# Shaping an antibody against human PPT2

We start with an antibody Fv that has no well-defined place on its target, the human lysosomal thioesterase PPT2. Every structure and change in binding we will see is a computational prediction, not an observation.

Here is the target: SYKPVIVVHGLFDSSYSFRHLLEYINETHPGTVVTVLDLFDGRESLRPLWEQVQGFREAVVPIMAKAPQGVHLICYSQGGLVCRALLSVMDDHNVDSFISLSSPQMGQYGDTDYLKWLFPTSMRSNLYRICYSPWGQEFSICNYWHDPHHDDLYLNASSFLALINGERDHPNATVWRKNFLRVGHLVLIGGPDDGVITPWQSSFFGFYDANETVLEMEEQLVYLRDSFGLKTLLARGAIVRCPMAGISHTAWHSNRTLYETCIEPWLS

And here is our starting antibody: VH: QVQLVQSGAEVKKPGSSVKVSCKASGGTFSNYAISWVRQAPGQGLEYLGYIIPEYGTANYNEKFKGRVTITADKSTSTAYMELSSLRSEDTAVYYCARGRSWFDSTPYYMDVWGQGTMVTVSS VL: DVVMTQSPLSLPVTLGQPASISCRSSQSLVHSDGNTYLYWFQQRPGQSPRRLIYKVSNRDSGVPDRFSGSGSGTDFTLKISRVEAEDVGVYYCMQGTYWPPTFGQGTKLEIK

This is the structural model for those sequences.
């Protein structure tokens, strides 16, 4: 039989968004127990990411306990950051495949309609003034806002992303790295036509330098220093990169070709 | 139908404070930001600030910072604007207006307005 | 603050004739998301403002099709193709791209 699958949704999202993904899994892996976690829906997805991590942790513990053979995670958009933090803070997780579906893993530097709900201020070049404050860090979007032109402010103010990336010292960093490395596979999915994740290469641990030139995963300091285990995972053959063009941000979980190519092979 | 109903006219002395209420009905209060705008007699419109009731976060036009406080009570679907240290030039009609929502974040939006509250400051 | 300048400030118009109101901003109103957040409001005598146009050219529900908005960057226009008696009032443009939102001075439309 197939390992259970746990699905974690993104910003302003809900469990209904995954109905097509559930159909695809049922067709190719009949009998698979799939749980789409119904927490922090809609506006609640703006709560601090550490709060979300704690809530999702409480929800996944009983599911993992009932499946000693392991589970898979499929985590969409902002949910991919929640899931990566989960894998770091849980010393008892049994995740085989961590499937990151168009997630801003190295951060976000782009305006979107949902940012305007909180911050109607124009120009992405100014959001650092809000996000890199204690007040701004109370919102999930700011927890992974990454302004390449104010990296020192990011490193000092980020309450989430800089910590889980090992870009700022934390007493638990060694334990978090050890926990994350217990994952069987890290499957990275995204593409150039996403339209929301900026740069889209953030889904593959790429990001802008100070000139807004995209540096790939292997050029990032967090990779080179192996801060949270990316270099170790790659050397182990555990990282799968599955880019696909032509898919918009809201279509990743409803595209059959994407599912068959990038997700299905990892749902053992 | 969303409606915004404001409290009644007020006459105040210089140096005192006024608190204007704005009660929303016919919709979900916590889905929207609420803006405050004023208009002195025979004058144009001037933006005071907004609140996002769901989070209790407010932002104020710097011209009024220190004198204006905008709050909301989700349980009664009511937003409040309080202006302190009143001066004669604060005599104006004060309006609340429905702003952006979490599902349509068009900045400021202001598609629904309250009826206005006349505040007169005289000695 | 972004300064919004309307012209004319007073606009007497003969019934049935077209009217045109100009609004100019002190800087481009193109938001970093590519949209332009320029609004037009109508305030009839003794009433609250009413939104007519949002995002430069989008008519609000219930606004007659004789009203149209146009423009880009820093220069915007509200046109009334055929003025009716009910159109008497003051018209304001407002920008919502930059904090704080700011209004033009208003254009008083009157029937000759």
């Amino acid at each position: 039989s197939y390992k259970p699958v746990i699905v974690v949704h993104g910003l302003f999202d809900s469990s209904y968004s995954f109905r097509h993904l559930l159909e695809y899994i049922n067709e190719t892996h009949p009998g698979t127990v799939v749980t789409v976690l119904d927490l922090f829906d809609g506006r609640e997805s703006l709560r601090p990411l550490w709060e979300q991590v704690q809530g999702f942790r409480e929800a996944v513990v009983p599911i993992m306990a009932k499946a000693p053979q392991g589970v898979h995670l499929i985590c969409y958009s902002q949910g991919g950051l929640v899931c990566r933090a989960l894998l770091s803070v849980m010393d008892d997780h049994n995740v085989d495949s961590f499937i990151s579906l168009s997630s801003p893993q190295m951060g976000q530097y782009g305006d979107t309609d949902y940012l305007k709900w909180l911050f109607p201020t124009s120009m992405r070049s100014n959001l650092y003034r809000i996000c890199y404050s204690p007040w701004g860090q109370e919102f999930s979007i700011c927890n992974y806002w990454h302004d390449p032109h104010h990296d020192d402010l990011y490193l000092n103010a980020s309450s989430f992303l800089a910590l889980i990336n090992g870009e700022r010292d934390h007493p638990n960093a060694t334990v978090w790295r050890k926990n994350f490395l217990r994952v069987g596979h890290l499957v990275l999915i995204g593409g150039p036509d996403d339209g929301v994740i900026t740069p889209w290469q953030s889904s593959f641990f790429g990001f802008y330098d100070a000139n807004e030139t995209v540096l790939e995963m292997e050029e990032q300091l967090v990779y080179l220093r192996d801060s949270f285990g990316l270099k170790t995972l790659l050397a182990r053959g555990a990282i799968v990169r599955c880019p696909m063009a032509g898919i918009s941000h809201t279509a990743w979980h409803s595209n059959r070709t994407l599912y068959e190519t990038c997700i299905e092979p990892w749902l053992s | 139908q969303v409606q915004l109903v404001q409290s009644g006219a007020e006459v105040k002395k210089p140096g005192s404070s006024v608190k204007v209420s704005c009660k929303a009905s016919g919709g979900t209060f916590s889905n929207y930001a609420i803006s405050w705008v004023r208009q002195a007699p025979g004058q144009g419109l001037e933006y005071l600030g907004y609140i996002i009731p769901e989070y209790g976060t407010a932002n104020y036009n710097e011209k009024f910072k220190g004198r204006v406080t905008i709050t909301a009570d989700k349980s009664t679907s009511t937003a409040y604007m309080e202006l302190s240290s009143l001066r004669s030039e604060d005599t104006a009609v004060y309006y609340c207006a429905r702003g952006r929502s979490w599902f349509d974040s068009t900045p400021y939006y202001m598609d629904v307005w309250g009826q206005g509250t006349m505040v007169t400051v005289s000695s | 603050d972004v300064v919004m300048t309307q012209s004319p400030l007073s606009l007497p118009v003969t019934l049935g004739q077209p009217a045109s109101i100009s609004c100019r901003s002190s800087q481009s109103l193109v938001h970093s998301d590519g949209n332009t957040y320029l609004y037009w409001f109508q305030q009839r005598p003794g009433q609250s403002p009413r939104r007519l146009i949002y995002k430069v050219s989008n008519r609000d529900s219930g606004v007659p099709d004789r009203f149209s908005g146009s423009g880009s960057g820093t220069d915007f226009t509200l046109k009334i193709s055929r003025v009716e008696a009910e159109d008497v009032g003051v018209y304001y443009c407002m920008q919502g791209t930059y904090w704080p939102p700011t209004f033009g001075q208003g254009t008083k439309l009157e029937i000759k």

Numbering runs sequentially along each chain and follows no antibody scheme. Each trial mutates the best design so far, which we call the reference, and is compared with it.

## Trial 1

We begin with heavy-chain R100S + light-chain H31R. Without a settled starting pose, we cannot say what either old residue touches. Under this pair, predicted binding is far better, and we have a new reference.

Light-chain Arg31 forms a salt bridge with target Asp193 and a hydrogen bond to the backbone of target Pro192. Heavy-chain Ser100 makes no lasting contact. A long, positive side chain plausibly anchors this acidic loop, though removing the heavy-chain arginine may help too.

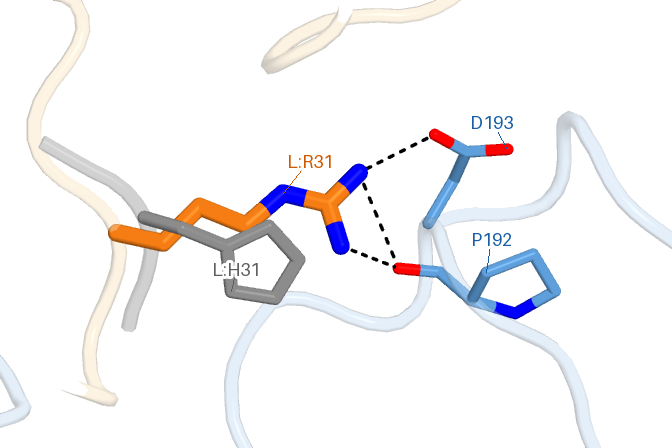
Light-chain H31R beside target Pro192 and Asp193, with the old binder laid onto the new pose, the old side chain gray, the new one orange and target residues blue. Here and below, any dashes link polar atoms that lie close in one sampled model; some don't hold up in repeat predictions, and the text doesn't count them.

## Trial 2

Next comes heavy-chain S101K + Y108F with light-chain R31H. Heavy-chain Ser101 has no regular partner, while heavy-chain Tyr108 lies against target Asp193 and hydrogen-bonds to it. Light-chain Arg31 holds the same loop. Under these mutations, predicted affinity goes down sharply.

The antibody no longer settles into a pose. Phenylalanine lacks the hydroxyl and histidine is mostly uncharged, so the likely cause is a weakened hold on target Asp193 from both chains.

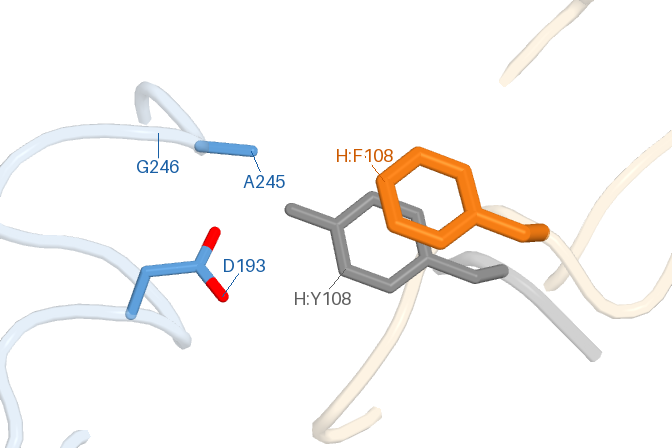
Heavy-chain Y108F with target Asp193, Ala245 and Gly246.

## Trial 3

Now consider heavy-chain Y55W + N59I + Y108K. Heavy-chain Tyr55 rests on target Arg241 and Pro243, heavy-chain Asn59 hydrogen-bonds to the backbone of target Ala245, and heavy-chain Tyr108 holds target Asp193. If these are introduced, the predicted verdict is severe impairment.

Again, no dependable pose emerges. With several parts of the interface disturbed together, we cannot single out a culprit.

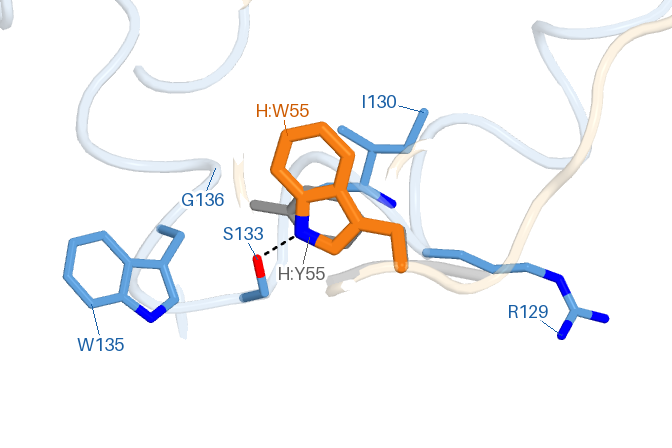
Heavy-chain Y55W with target Arg129, Ile130 and Trp135, the old binder laid onto the new pose.

## Trial 4

Here we have heavy-chain N59H + S101K with light-chain R31H. That replaces the asparagine bonded to target Ala245, an idle serine, and the arginine paired with target Asp193. In this mutant, modelled binding is roughly preserved, and we keep the reference.

Light-chain His31 hydrogen-bonds to target Asp193 in place of the salt bridge. Heavy-chain His59 keeps the backbone bond and adds packing against target Met244 and Gly246, while heavy-chain Lys101 finds no partner. The added packing may offset the lost charge pair.

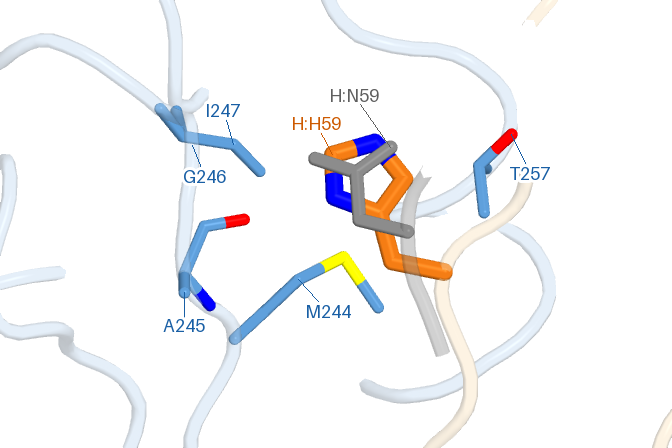
Heavy-chain N59H with target Met244, Ala245 and Gly246.

## Trial 5

Take heavy-chain S101K with light-chain R31H + P101L. Of the old residues, only light-chain Arg31 consistently engages the target, at Pro192 and Asp193. Checked in silico, this looks like a major downgrade.

Light-chain His31 now just grazes target Pro192, and light-chain Ser32 stops packing against target Thr198. The other new residues make no stable contact. Perhaps losing the arginine is costly without heavy-chain His59, or perhaps removing the proline reshapes CDR-L3.

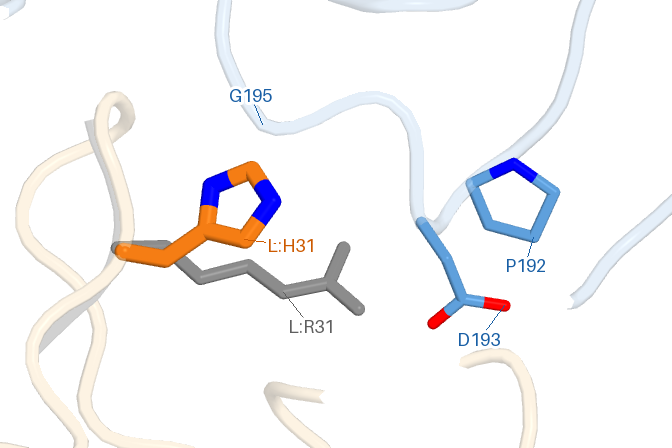
Light-chain R31H with target Pro192, Asp193 and Gly195.

## Trial 6

We turn to heavy-chain A33Y + Y50R + S101K. Heavy-chain Tyr50 sits against target Ala245 and hydrogen-bonds to its backbone; the other two have no regular partners. Under these mutations, predicted binding is better, and all three go into the reference.

Heavy-chain Arg50 stays against target Ala245 and forms a salt bridge with target Asp193. Heavy-chain Tyr33 brushes target Pro192, Trp200 and Ala245, while heavy-chain Lys101 remains unengaged. The new charge pair is a tempting explanation, but this trial does not isolate it.

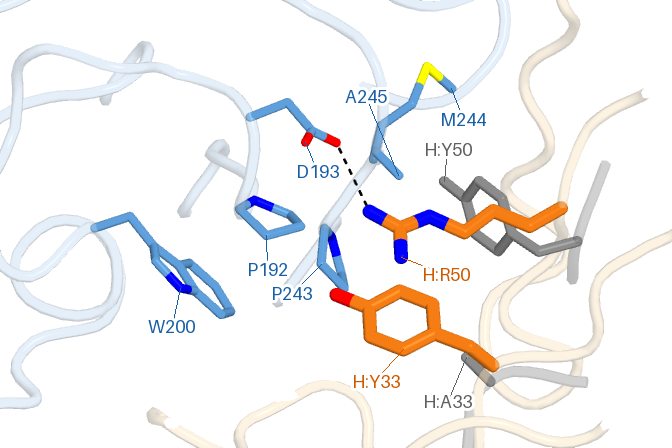
Heavy-chain Y50R + A33Y with target Pro192, Asp193, Trp200 and Ala245.

## Trial 7

Next is heavy-chain G56S + light-chain S32Y. The glycine has no lasting contact. Light-chain Ser32 nestles against target Gly110 and Thr198, hydrogen-bonding to that threonine and, backbone to backbone, to target Asp111. Under this pair, computed affinity goes down steeply.

Light-chain Tyr32 lies against target Gly195 and Thr198 and bonds to the backbone of target Ile197, while heavy-chain Ser56 gains nothing. Meanwhile, heavy-chain Arg50 loses target Asp193 and Ala245, and light-chain Asp33 loses its bond to target Arg124. Either mutation might be shifting the fit of the wider interface.

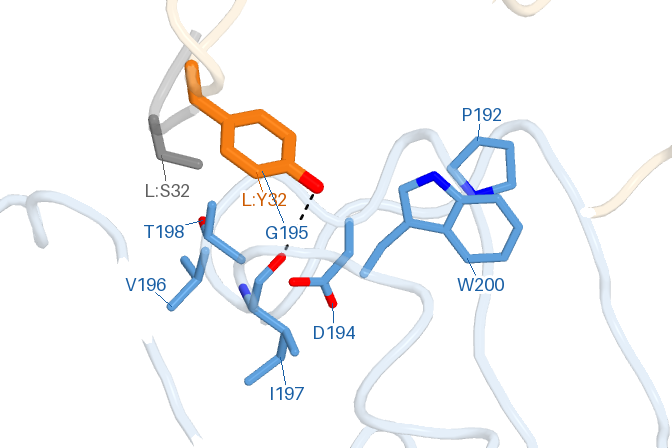
Light-chain S32Y with target Gly195, Ile197 and Thr198.

## Trial 8

Now for a single mutation, heavy-chain Y55D, replacing the ring that rests on target Arg241 and Pro243. If it is introduced, the verdict for predicted binding is a large impairment.

No reliable pose remains. You might expect aspartate to pair with the target arginine, but this strand seems to need a broad surface laid over it, which a short carboxylate cannot supply.

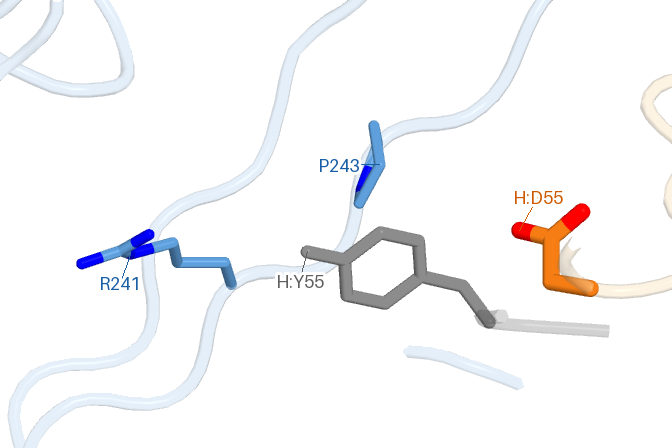
Heavy-chain Y55D with target Arg241 and Pro243.

## Trial 9

Consider heavy-chain R50I + light-chain D33T. The arginine pairs with target Asp193 and touches target Ala245; the aspartate has a backbone hydrogen bond with target Arg124. In this mutant, predicted binding is enhanced, and it becomes the reference.

Heavy-chain Ile50 keeps the packing on target Ala245, and light-chain Thr33 only skims target Arg124, Thr198 and Tyr208. Light-chain Ser32 loses its hydrogen bonds, but heavy-chain Ser105 gains one to target Trp200, and heavy-chain Pro107 settles onto target Pro192. So that salt bridge is dispensable here, possibly because CDR-H3 seats better.

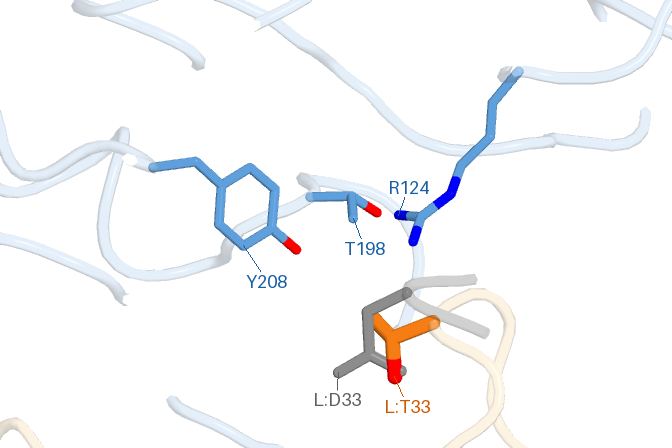
Light-chain D33T with target Arg124, Thr198 and Tyr208.

## Trial 10

We return to the tyrosine on target Arg241 and Pro243 with heavy-chain Y55K. Checked in silico, it looks like a downgrade.

Heavy-chain Lys55 keeps only target Pro243, and heavy-chain Trp102 loses its packing on target Trp200. Lysine's hydrocarbon stretch probably replaces part of the ring, while its charge is a poor match for the target arginine.

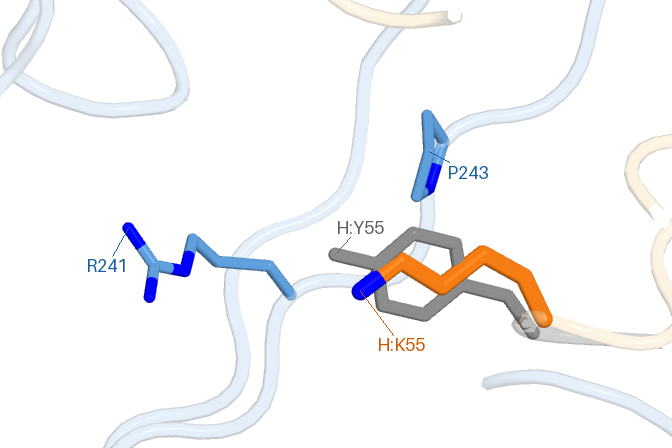
Heavy-chain Y55K with target Arg241 and Pro243.

## Trial 11

Here is heavy-chain I50Y + D104E with light-chain T33D. The isoleucine rests on target Ala245, the aspartate grazes target Trp200 and Gln201, and the threonine skims the patch around target Arg124. Under these mutations, modelled binding is slightly worse.

Heavy-chain Tyr50 and light-chain Asp33 recover their backbone hydrogen bonds with target Ala245 and Arg124, and heavy-chain Glu104 hardly reaches target Gln201. But the CDR-H3 contacts gained in trial 9 disappear, which may just outweigh those bonds.

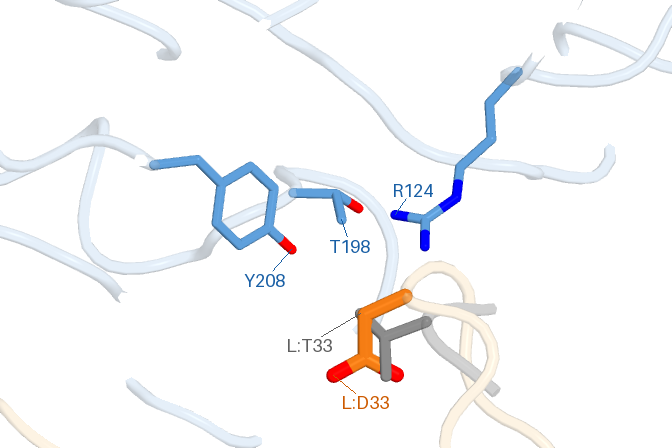
Light-chain T33D with target Arg124, Thr198 and Tyr208.

## Trial 12

Now take heavy-chain N31T + I50F with light-chain S32Y. The asparagine has no regular partner, the isoleucine sits on target Ala245, and the serine lightly touches target Asp111, Gly195 and Thr198. Under this set, predicted affinity goes down a long way.

The pose becomes uncertain, so contacts cannot tell us why. Crowding by the new rings is one possibility, although tyrosine has fitted at heavy-chain position 50 in other combinations.

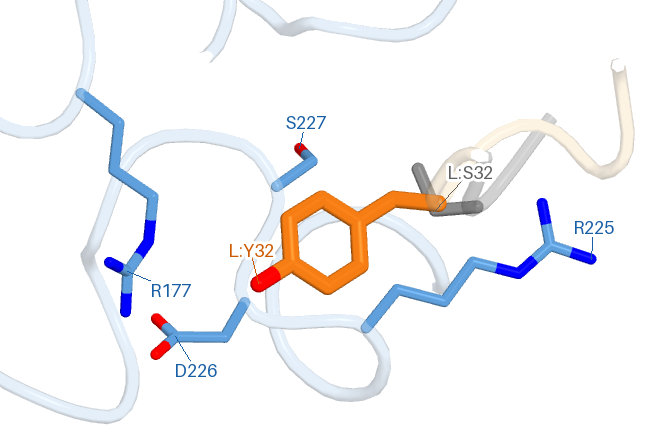
Light-chain S32Y with target Arg177, Arg225 and Asp226, the old binder laid onto the new pose.

## Trial 13

Next we have heavy-chain N31T + N61A with light-chain S32Y. Neither asparagine holds the target, and the second lies in the framework. The serine brushes target Asp111, Gly195 and Thr198. If these are introduced, the predicted verdict is essentially no change, and the reference stays.

Light-chain Tyr32 covers target Gly195, Val196 and Thr198 and bonds to the backbone of target Ile197. The other new residues stay unengaged, and heavy-chain Ile50 loses target Ala245, so gains and losses may cancel. This also casts suspicion on the phenylalanine in trial 12.

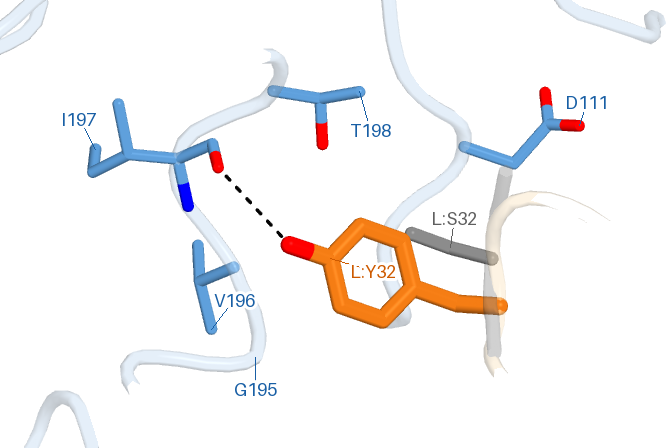
Light-chain S32Y with target Gly195, Val196, Ile197 and Thr198.

## Trial 14

Consider heavy-chain N31T + A58P with light-chain S32Y. The alanine grazes target Met244 and Thr257, the asparagine is unengaged, and the serine has the same light contacts around target Thr198. In this mutant, computed binding is slightly diminished.

Heavy-chain Pro58 presses against target Thr257, and light-chain Tyr32 again bonds to the backbone of target Ile197. Heavy-chain Ile50 once more loses target Ala245, suggesting that the added contacts come at a cost elsewhere.

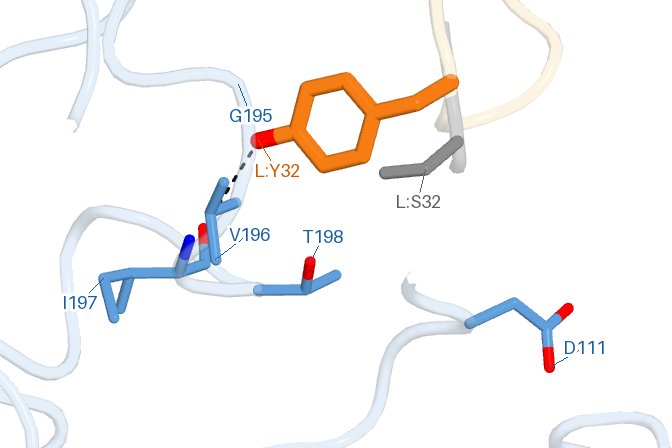
Light-chain S32Y with target Asp111, Gly195, Ile197 and Thr198.

## What PPT2 wants from a binder

Our best design comes from trial 9. It carries heavy-chain A33Y + Y50I + R100S + S101K and light-chain H31R + D33T, adopts a well-defined pose, and is predicted to bind far better than the start.

Here is its sequence: VH: QVQLVQSGAEVKKPGSSVKVSCKASGGTFSNYYISWVRQAPGQGLEYLGIIIPEYGTANYNEKFKGRVTITADKSTSTAYMELSSLRSEDTAVYYCARGSKWFDSTPYYMDVWGQGTMVTVSS VL: DVVMTQSPLSLPVTLGQPASISCRSSQSLVRSTGNTYLYWFQQRPGQSPRRLIYKVSNRDSGVPDRFSGSGSGTDFTLKISRVEAEDVGVYYCMQGTYWPPTFGQGTKLEIK

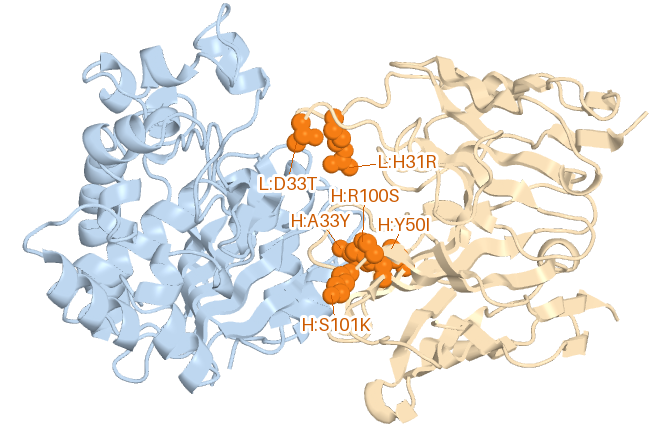
The final complex, with the target pale blue, the binder pale orange and side chains that differ from the start as orange spheres.

At target Pro192 and Asp193, the predictions favor positive charge and hydrogen-bond donors, supplied by light-chain Arg31 and heavy-chain Tyr108. Histidine in place of that arginine breaks even only alongside heavy-chain His59.

From target Arg241 to Gly246, they favor packing and bonds to the backbone. Heavy-chain Tyr55 has the clearest support, since both single replacements lower predicted binding. Heavy-chain Ile50 and Ile52 and light-chain Trp99 add nonpolar surface, while the polar heavy-chain Thr57 and Asn59 supply hydrogen bonds.

Around target Trp200 and Gln201, the model places aromatic heavy-chain Trp102 and Phe103 and hydrogen-bonding heavy-chain Ser105, though no trial mutates them.

Finally, the predictions argue against either charge at heavy-chain position 55, and against weakening both chains' hold on target Asp193 at once. They suggest caution with phenylalanine at heavy-chain position 50, and with tyrosine at light-chain position 32, which makes new contacts yet never appears in an improved design.